# Antibody Fv designs against a Rhizobium antibiotic biosynthesis monooxygenase

Target, antibiotic biosynthesis monooxygenase protein from Rhizobium: MHLIQLFIPAAPQATIDIGDIIATIQREMTERHGGVTAYLNSPAKGLWSNDEGTEEDTVIVIEVMVGSLDRAWWRQYRRELERLLGQDELLVRALPVETL

Starting Fv, with VH and VL each numbered sequentially: VH: QVQLVQSGAEVKKPGASVKVSCKASGYTLTSPAAHWVRQAPGQGLEWMGTIWLLVGITNYAQKFQGRVSMTRDTSTSTVYMELSSLRYEDTAVYYCARGPEIDDDDDDDYSGDYLEYWGQGTLVTVSS VL: QSVLTQPASVSGSPGQSITISCTGTSSYNIENNYISWYQQHPGKAPKLMIYEDSKRASGVSSRFSGSKSGNTASLTISGLQAEDEADYYCFSIFSVTNLVFGGGTKLTVL

In silico complex, binder last:
């Protein structure tokens, strides 16, 4: 099994409703993989990447458990999110995990 | 060779809905979004909305908010646009369009800010 | 009326060069946004001609060139031919909710 982590900036382009995007991701991932967990605040990423003067330093972390890792599919998913959010580089990680 | 094939022409009455399909084939790489563009007789091109194919997010032009719905079926490589509460001024040719294919090994030079592939168009006539 | 302004029509004789302009506004400034150009013959789908301001799409004649200076993009067609008679549209993405075609330019070859 793998844990997928999506690190989404809380304040993307001004015309984007990040709440709607997060809700859609949660709905789609629940249907595809049976569940998703969203962390609405993640100060660890914000601290390391704090830029000068931004008032919104948080990232939203979405975690998805998958039975198998389709690397090509997740790379393309990342690229769609990058374009949708206007980000040059979005962090997506896959960690091998065991459930007990 | 990428092809976008749309459903056939339709005649509808005012107040009805129409659903147009667009099936993609021939992709060797993926393309992240599908767009719908319409053209009323003798008029210019007008963007209606975008659907992001893996994420499933839709973005609609303000003019169509509340009347348009875009969906996709990934198993058939088909996108759909549904326009409700049809008016006479909705008579138009409706196009699907997609941007360039994206190499998943390439952090790429391609902006994706252009429409490389176009469907043949679907004429929707709203008439009583 | 589109926020990307094109002349309604332009004309030229065979062998001449013509230029079609596309100008943004202060709120819809194209200086830092890519412009693409589309050709449309009657009854046909649009065809991509130029992307990323100046790059020719695959199979497009070298007679077609694009440029951009400040808030104005230009499509130039050299060695004008009868088959170039069509409608031409510029296009830009200002945000994921704001994708805009120019009003279109009818090119007549006399």
């Amino acid at each position: 099994m793998h844990l997928i982590q999506l690190f989404i900036p809380a304040a993307p382009q001004a015309t984007i409703d990040i709440g709607d995007i997060i809700a859609t991701i949660q709905r789609e991932m629940t249907e595809r993989h049976g569940g998703v967990t969203a962390y609405l605040n993640s100060p660890a990423k914000g601290l390391w990447s704090n830029d000068e003067g931004t008032e919104e330093d948080t990232v939203i972390v979405i975690e998805v458990m998958v039975g198998s890792l389709d690397r090509a599919w997740w790379r393309q998913y990342r690229r769609e999110l990058e374009r949708l959010l206007g980000q040059d580089e979005l962090l997506v990680r896959a960690l091998p995990v065991e459930t007990l | 060779q990428v092809q976008l094939v749309q459903s056939g022409a339709e005649v509808k009455k005012p107040g009805a809905s129409v659903k147009v399909s667009c099936k993609a084939s021939g992709y060797t790489l993926t393309s992240p979004a599908a767009h719908w563009v319409r053209q009323a007789p003798g008029q210019g091109l007008e963007w209606m909305g975008t659907i992001w194919l893996l994420v499933g997010i839709t973005n609609y032009a303000q003019k169509f908010q509340g009347r348009v719905s875009m969906t996709r079926d990934t198993s058939t490589s088909t996108v759909y646009m549904e326009l409700s509460s049809l008016r006479y001024e909705d008579t138009a040719v409706y196009y699907c369009a997609r941007g360039p294919e994206i190499d998943d090994d390439d952090d790429d030079d391609y902006s994706g800010d252009y429409l490389e592939y176009w469907g043949q168009g679907t004429l929707v006539t709203v008439s009583s | 009326q589109s926020v990307l302004t094109q002349p309604a029509s332009v004309s030229g004789s065979p062998g001449q060069s013509i230029t079609i302009s596309c100008t943004g506004t202060s709120s819809y400034n194209i200086e830092n946004n890519y412009i693409s150009w589309y050709q449309q013959h009657p009854g046909k789908a649009p065809k991509l001609m130029i992307y990323e301001d100046s790059k020719r799409a695959s199979g497009v004649s070298s007679r077609f060139s694009g440029s951009k200076s400040g808030n104005t993009a230009s499509l130039t067609i050299s060695g004008l031919q009868a088959e170039d008679e069509a409608d031409y549209y510029c296009f830009s993405i200002f945000s994921v909710t704001n994708l805009v075609f120019g009003g279109g330019t009818k090119l007549t070859v006399l």

All structures described here, and every gain, loss or lack of change in binding, are computed rather than measured.

Design 1. VH L53M+I57V alters CDR-H2, where L53 hydrogen-bonds through its backbone to target E80 and I57 rests against target I21, T24 and L84. The pair is predicted to boost binding over the starting Fv and becomes the current lead. Both new residues keep the same partners, so the contacts neither explain the gain nor show which mutation supplies it.

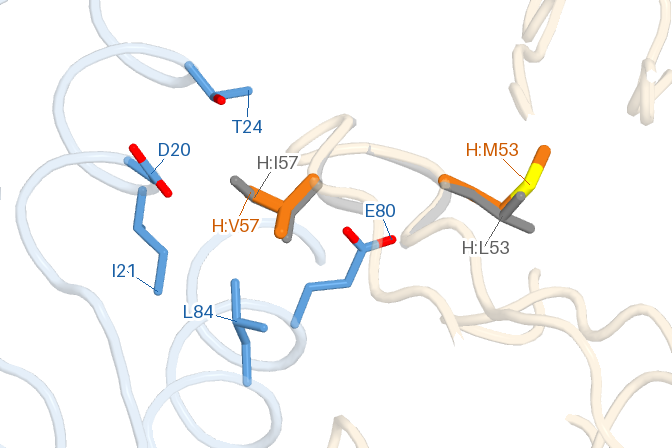
VH L53M+I57V near target D20, I21, T24, E80 and L84, with old side chains gray, new ones orange and target residues blue. Each close-up shows one of several predicted models, with close polar atoms joined by dashes; the text counts only contacts that most of the models share.

Design 2. VH L54V shortens a CDR-H2 leucine that lies against target W73, Q76, Y77 and E80, with a backbone hydrogen bond to E80. The change is predicted to be neutral and is not kept. Valine preserves these interactions, suggesting that leucine's full length is unnecessary.

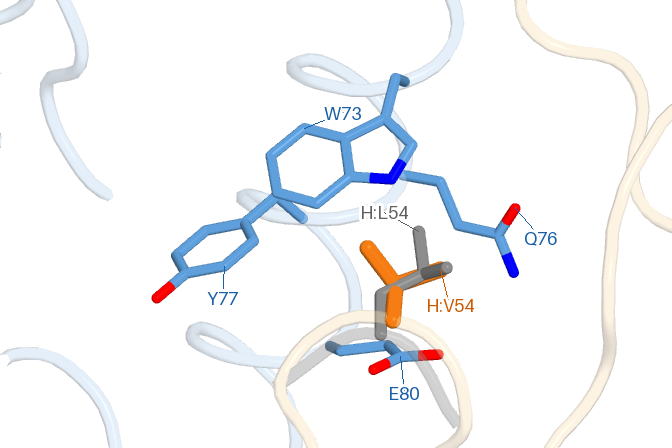
VH L54V beside target W73, Q76, Y77 and E80.

Design 3. VH Y110F removes the hydroxyl from a CDR-H3 tyrosine that only grazes target R83. Predicted binding is essentially unchanged, and tyrosine stays. Phenylalanine makes no lasting contact, but there was probably little to lose.

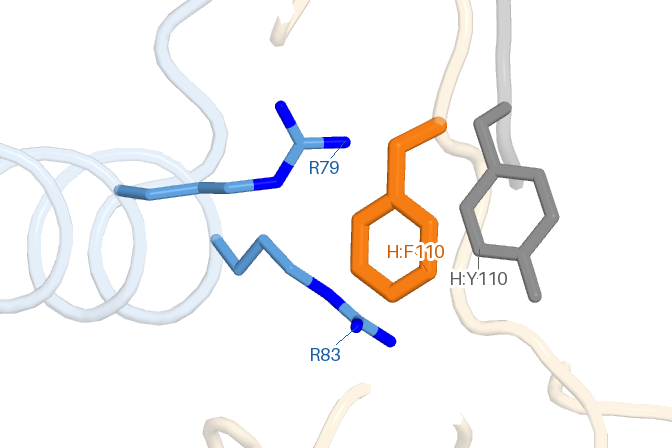
VH Y110F with target R79 and R83.

Design 4. VH V55Y enlarges a CDR-H2 valine nestled against target Y77, E80 and L81, its backbone bonded to E80. This design is a far poorer predicted binder and is discarded. The model cannot place it reliably on the target; plausibly, the ring is too large for the space valine fills.

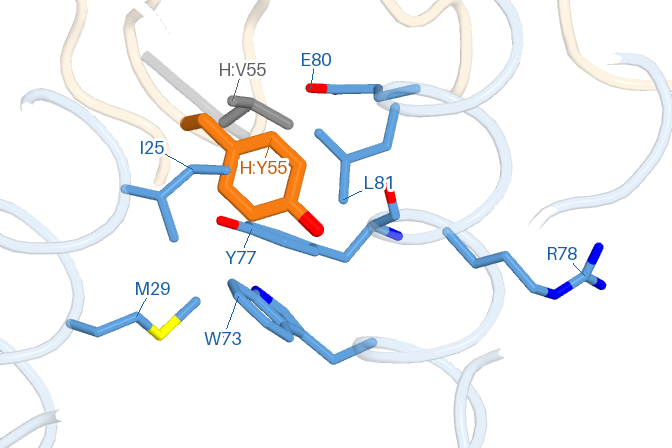
VH V55Y laid onto the earlier design's pose, amid target I25, M29, W73, Y77, R78, E80 and L81.

Design 5. VH L54A+VL V96I changes the leucine facing target W73, Q76, Y77 and E80, and a CDR-L3 valine touching target L84. The combination is predicted to be neutral, leaving the current lead in place. Alanine loses packing against E80 but keeps the backbone bond, while isoleucine also reaches target I16. The effects may each be small, or may cancel.

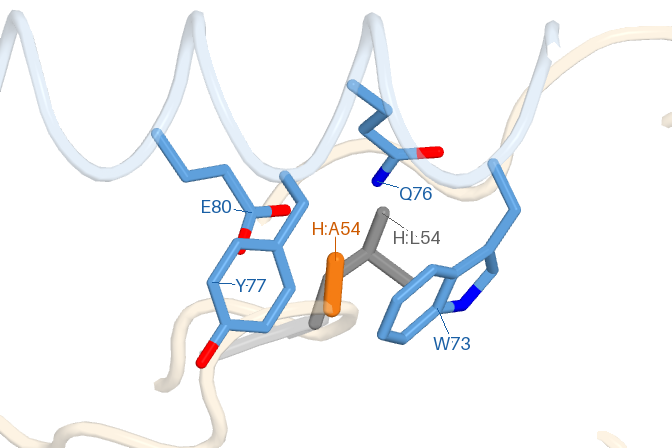
VH L54A with target W73, Q76, Y77 and E80.

Design 6. VH I102F replaces a CDR-H3 isoleucine that merely brushes target Q76, R79 and R83. The mutation is predicted to be beneficial and joins the current lead. Phenylalanine settles against target R75, Q76 and R79, and VH Y110 and S111 gain backbone hydrogen bonds to R79 and R83, respectively. A broad ring likely suits these long polar side chains, which offer both aliphatic stems and flat ends to lie against.

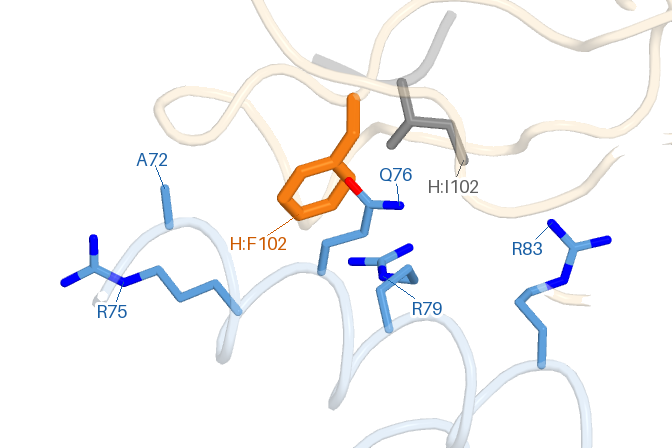
VH I102F among target A72, R75, Q76, R79 and R83.

Design 7. VH D104E lengthens a CDR-H3 aspartate that touches target A72. Predicted binding holds level, so aspartate remains. Glutamate adds packing and a salt bridge with target R75, but water may compete away much of that ion pair's benefit.

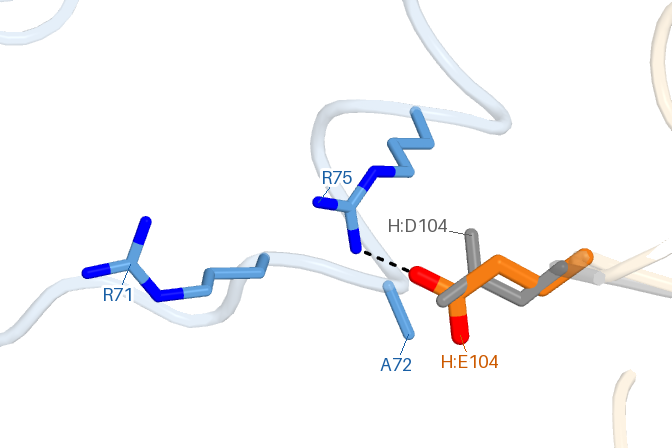
VH D104E near target R71, A72 and R75.

Design 8. VH W52Y+G56F alters two CDR-H2 residues: W52 covers target E80, R83 and L84, and G56 skims target T24. The design is predicted to bind far worse and is dropped. Tyrosine loses R83, while phenylalanine meets target E28 through packing and a backbone bond. VH V57 leaves target I21 and T24, and VH P32 leaves E80. The smaller ring at 52, the bulk at 56, or both may unseat the loop.

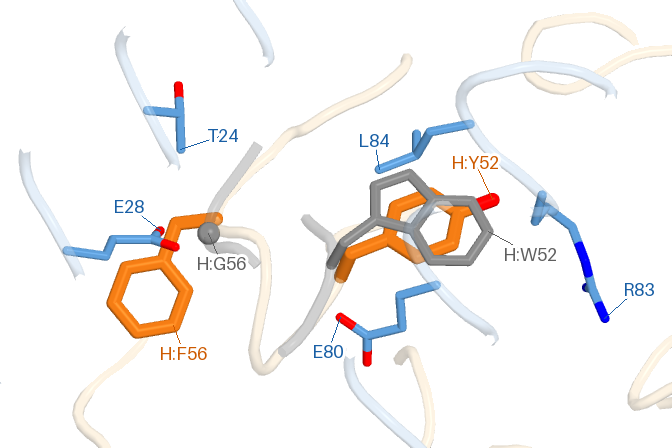
VH W52Y+G56F with target T24, E28, E80, R83 and L84.

Design 9. VH N59R+D108A changes residues in CDR-H2 and CDR-H3 that have only glancing contact with target L84 and R79, respectively. Together they are predicted to diminish binding, and neither is kept. Arginine forms a salt bridge with target D20, bonds to the D17 backbone and touches I21; alanine has no stable partner. Meanwhile, VH P32 loses target E80 and VH Y110 loses its bond to R79, losses that may outweigh the additions.

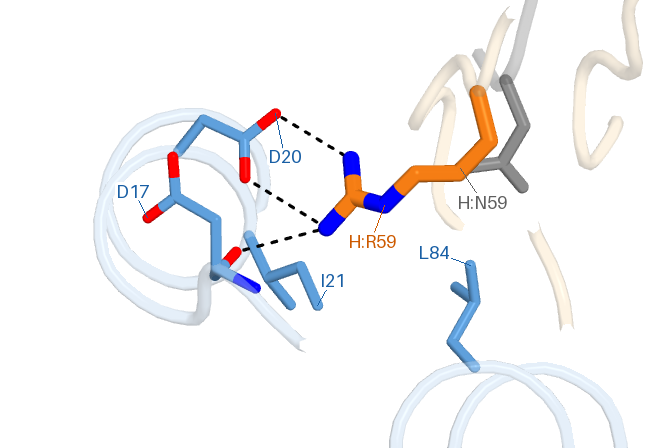
VH N59R near target D17, D20, I21 and L84.

Design 10. VH W52F+D104W replaces the tryptophan over target E80, R83 and L84 and the aspartate beside target A72. By the model, this design is less likely to bind, and the current lead stands. F52 retains the same partners. W104 takes up target R75 and Q76 just as VH F102 loses them, hinting that the rings compete, though neither mutation is tested alone.

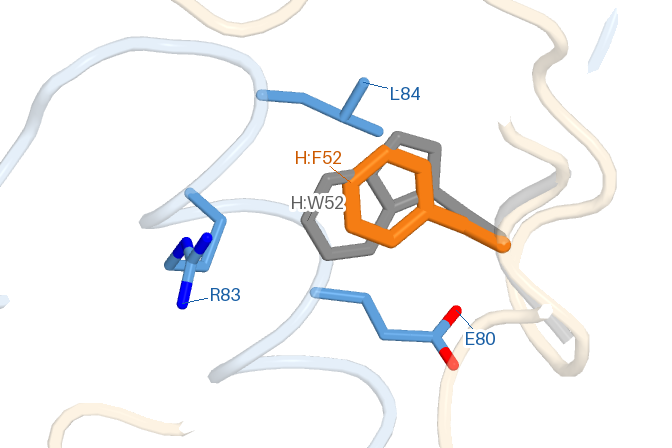
VH W52F against target E80, R83 and L84.

Design 11. VH G112S adds a side chain to a CDR-H3 glycine at the fringe of target R83. The result is a better predicted binder and becomes the current lead. Serine itself still hardly touches R83, but contacts shift elsewhere. VH L29 meets target W73, and VH T30 and D109 gain backbone bonds to target Q76 and R79, respectively. The bonds from VH Y110 and S111 disappear, as does VH V55's contact with target L84. Serine may act indirectly, by restricting the loop's shape.

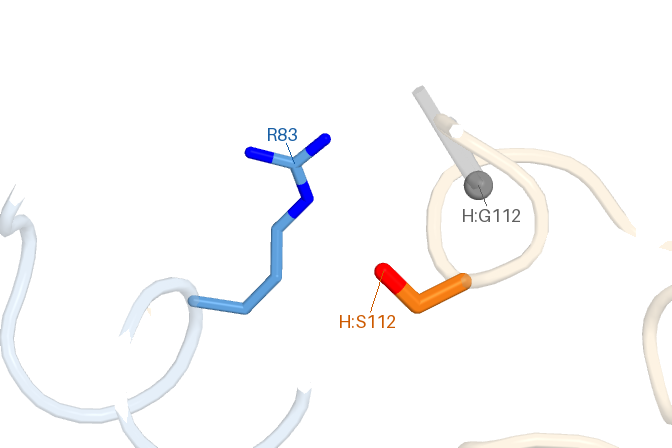
VH G112S beside target R83.

Design 12. VH D104E is tried in the new background, where aspartate already touches target R75 and forms a salt bridge with it. The mutation is again predicted to be neutral and is not adopted. Glutamate keeps the bridge and shifts its packing to target A72, so either acid appears to serve.

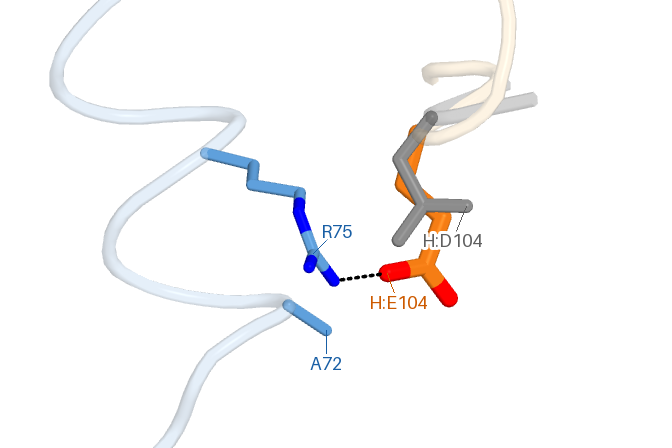
VH D104E with target A72 and R75.

Design 13. VH L54I moves the branch point of the leucine against target W73, Q76, Y77 and E80. Binding is predicted to diminish, so leucine stays. Isoleucine keeps those partners, but CDR-H1 slips: VH L29 loses W73, P32 loses E80, and T30 trades its Q76 bond for packing. Branching near the backbone is an insufficient explanation, since valine was tolerated in an earlier lead; isoleucine's particular shape may disturb the neighboring loop.

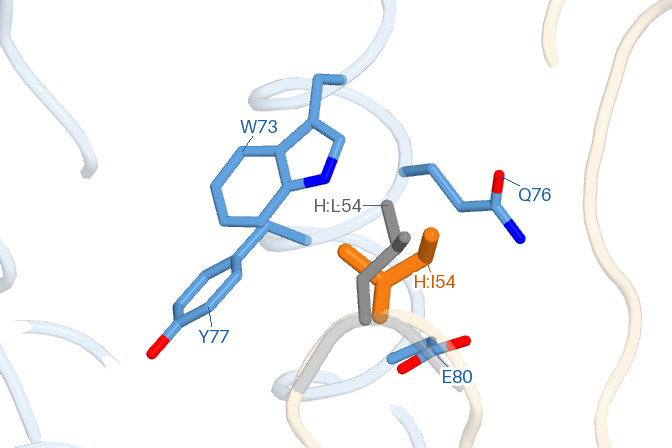
VH L54I with target W73, Q76, Y77 and E80.

Design 14. VH D109E+Y110F alters CDR-H3, where D109 has a backbone bond to target R79 and Y110 now leans on target R83. The pair is predicted to be deleterious and is set aside. F110 keeps R83, but E109 loses the bond and approaches target D88, and contacts with target W73, R75 and L84 are lost elsewhere. Repulsion between the acids is a plausible cause, although Y110F was neutral alone only in an earlier background.

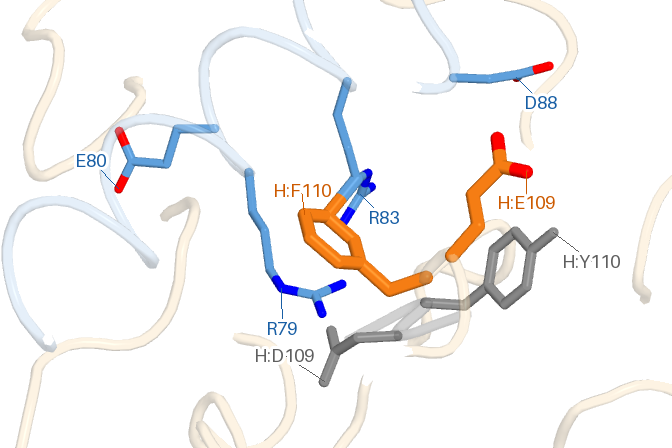
VH D109E+Y110F near target R79, E80, R83 and D88, with the old binder laid onto the new pose.

Design 15. VH P32R+W52K replaces a CDR-H1 proline touching target E80 and the tryptophan spanning target E80, R83 and L84. This design is far less likely to bind, by the model, and goes no further. No dependable bound arrangement emerges. Although E80 is acidic, two flexible cations probably sacrifice ring packing and may be repelled by R83.

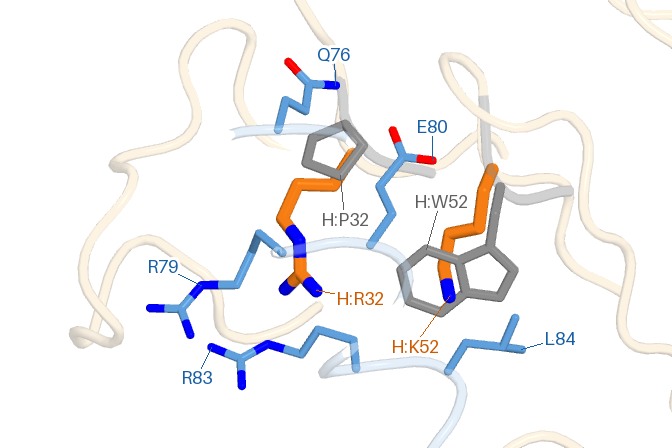
VH P32R+W52K laid onto the earlier design's pose, near target Q76, R79, E80, R83 and L84.

Design 16. VH L29T puts a smaller, polar residue in place of the CDR-H1 leucine against target W73. It is predicted to bind worse, and leucine is retained. Threonine only grazes target Q76, VH S31 loses its bond to Q76, and VH F102 loses target R75 and R79. Leucine's hydrophobic contact may help seat both loops.

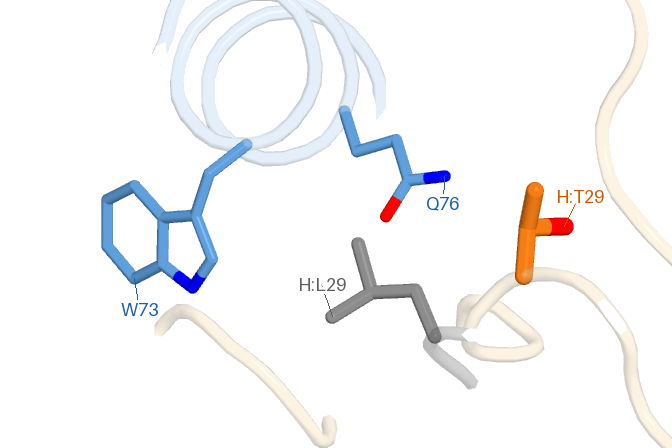
VH L29T with target W73 and Q76.

Design 17. VH F102I restores the starting residue in place of the ring against target R75, Q76 and R79. The reversion is a poorer predicted binder, so phenylalanine stays. Isoleucine contacts only target R83, and VH L29, S31 and D104 also lose contacts. Together with design 6, this supports a preference for the ring.

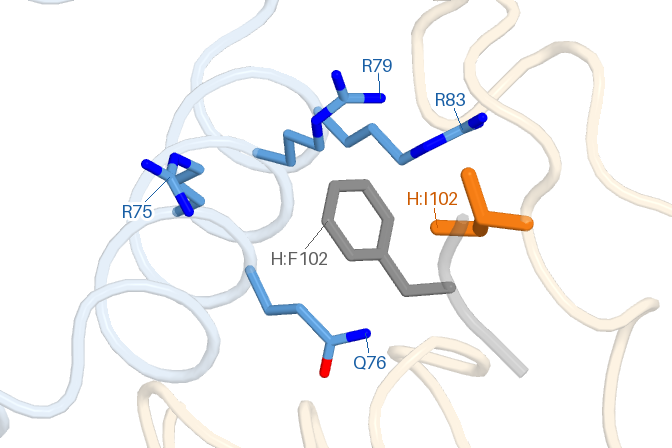
VH F102I among target R75, Q76, R79 and R83.

Design 18. VH D104G removes the side chain that touches and pairs with target R75. The effect is predicted to be neutral, and the current lead is unchanged. Glycine has no persistent contact, but VH D106 gains a salt bridge with target R78 and a backbone bond to R79, while VH D107 nears the like-charged target E89. The R75 bridge seems dispensable, perhaps because this acidic loop can find other partners.

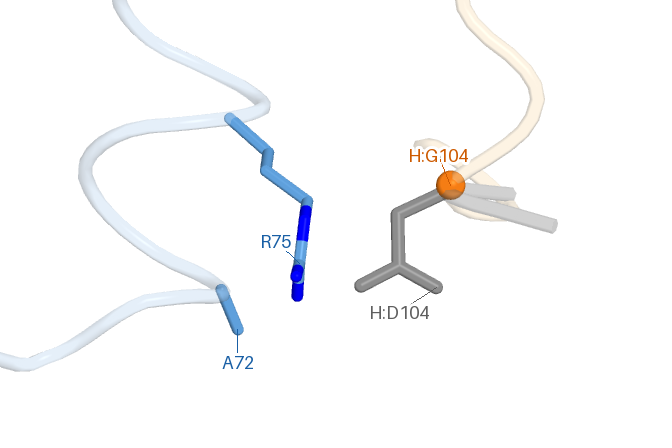
VH D104G near target A72 and R75.

Design 11 is the best overall. It carries VH L53M+I57V+I102F+G112S and is predicted to bind far better than the starting Fv, with a confidently modelled interface.

Final sequence: VH: QVQLVQSGAEVKKPGASVKVSCKASGYTLTSPAAHWVRQAPGQGLEWMGTIWMLVGVTNYAQKFQGRVSMTRDTSTSTVYMELSSLRYEDTAVYYCARGPEFDDDDDDDYSSDYLEYWGQGTLVTVSS VL: QSVLTQPASVSGSPGQSITISCTGTSSYNIENNYISWYQQHPGKAPKLMIYEDSKRASGVSSRFSGSKSGNTASLTISGLQAEDEADYYCFSIFSVTNLVFGGGTKLTVL

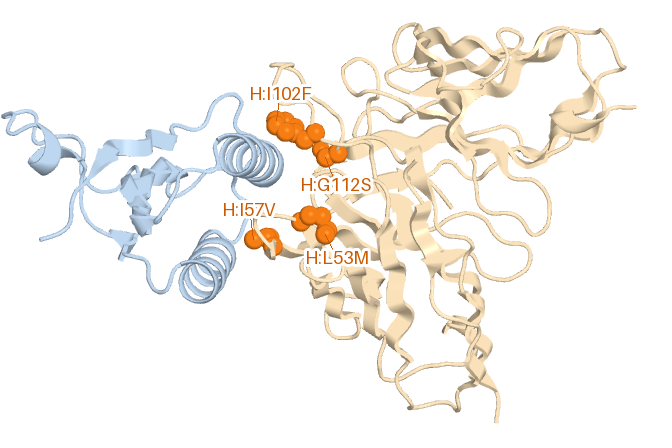
The whole final complex, with the target pale blue, the binder pale orange and side chains that differ from the start as orange spheres.

The predictions favor a binder that covers the target's helical surface from W73 to L84 with well-fitted hydrophobic side chains and backbone hydrogen bonds. Target E80 is central, bonding to the backbone of VH M53, L54 and V55. Position 54 favors leucine or a smaller aliphatic residue over isoleucine, and position 55 favors compact valine. Tryptophan at VH 52 is the safest choice over target E80, R83 and L84, although its replacements all came with other mutations. VH V57 covers target I21, T24 and L84, with VL V96 also on L84.

Around this core, the predictions favor leucine at VH 29 against target W73, phenylalanine at VH 102 against target R75, Q76 and R79, and serine over glycine at VH 112. The framework salt bridge from VH R72 to target E28 is present in the starting and final designs but untested, and added salt bridges bring no predicted gain. The changes to avoid are a large ring at VH 55, paired cations at VH 32 and 52 and, less certainly, bulk at VH 56 or 104 and a longer acid at VH 109.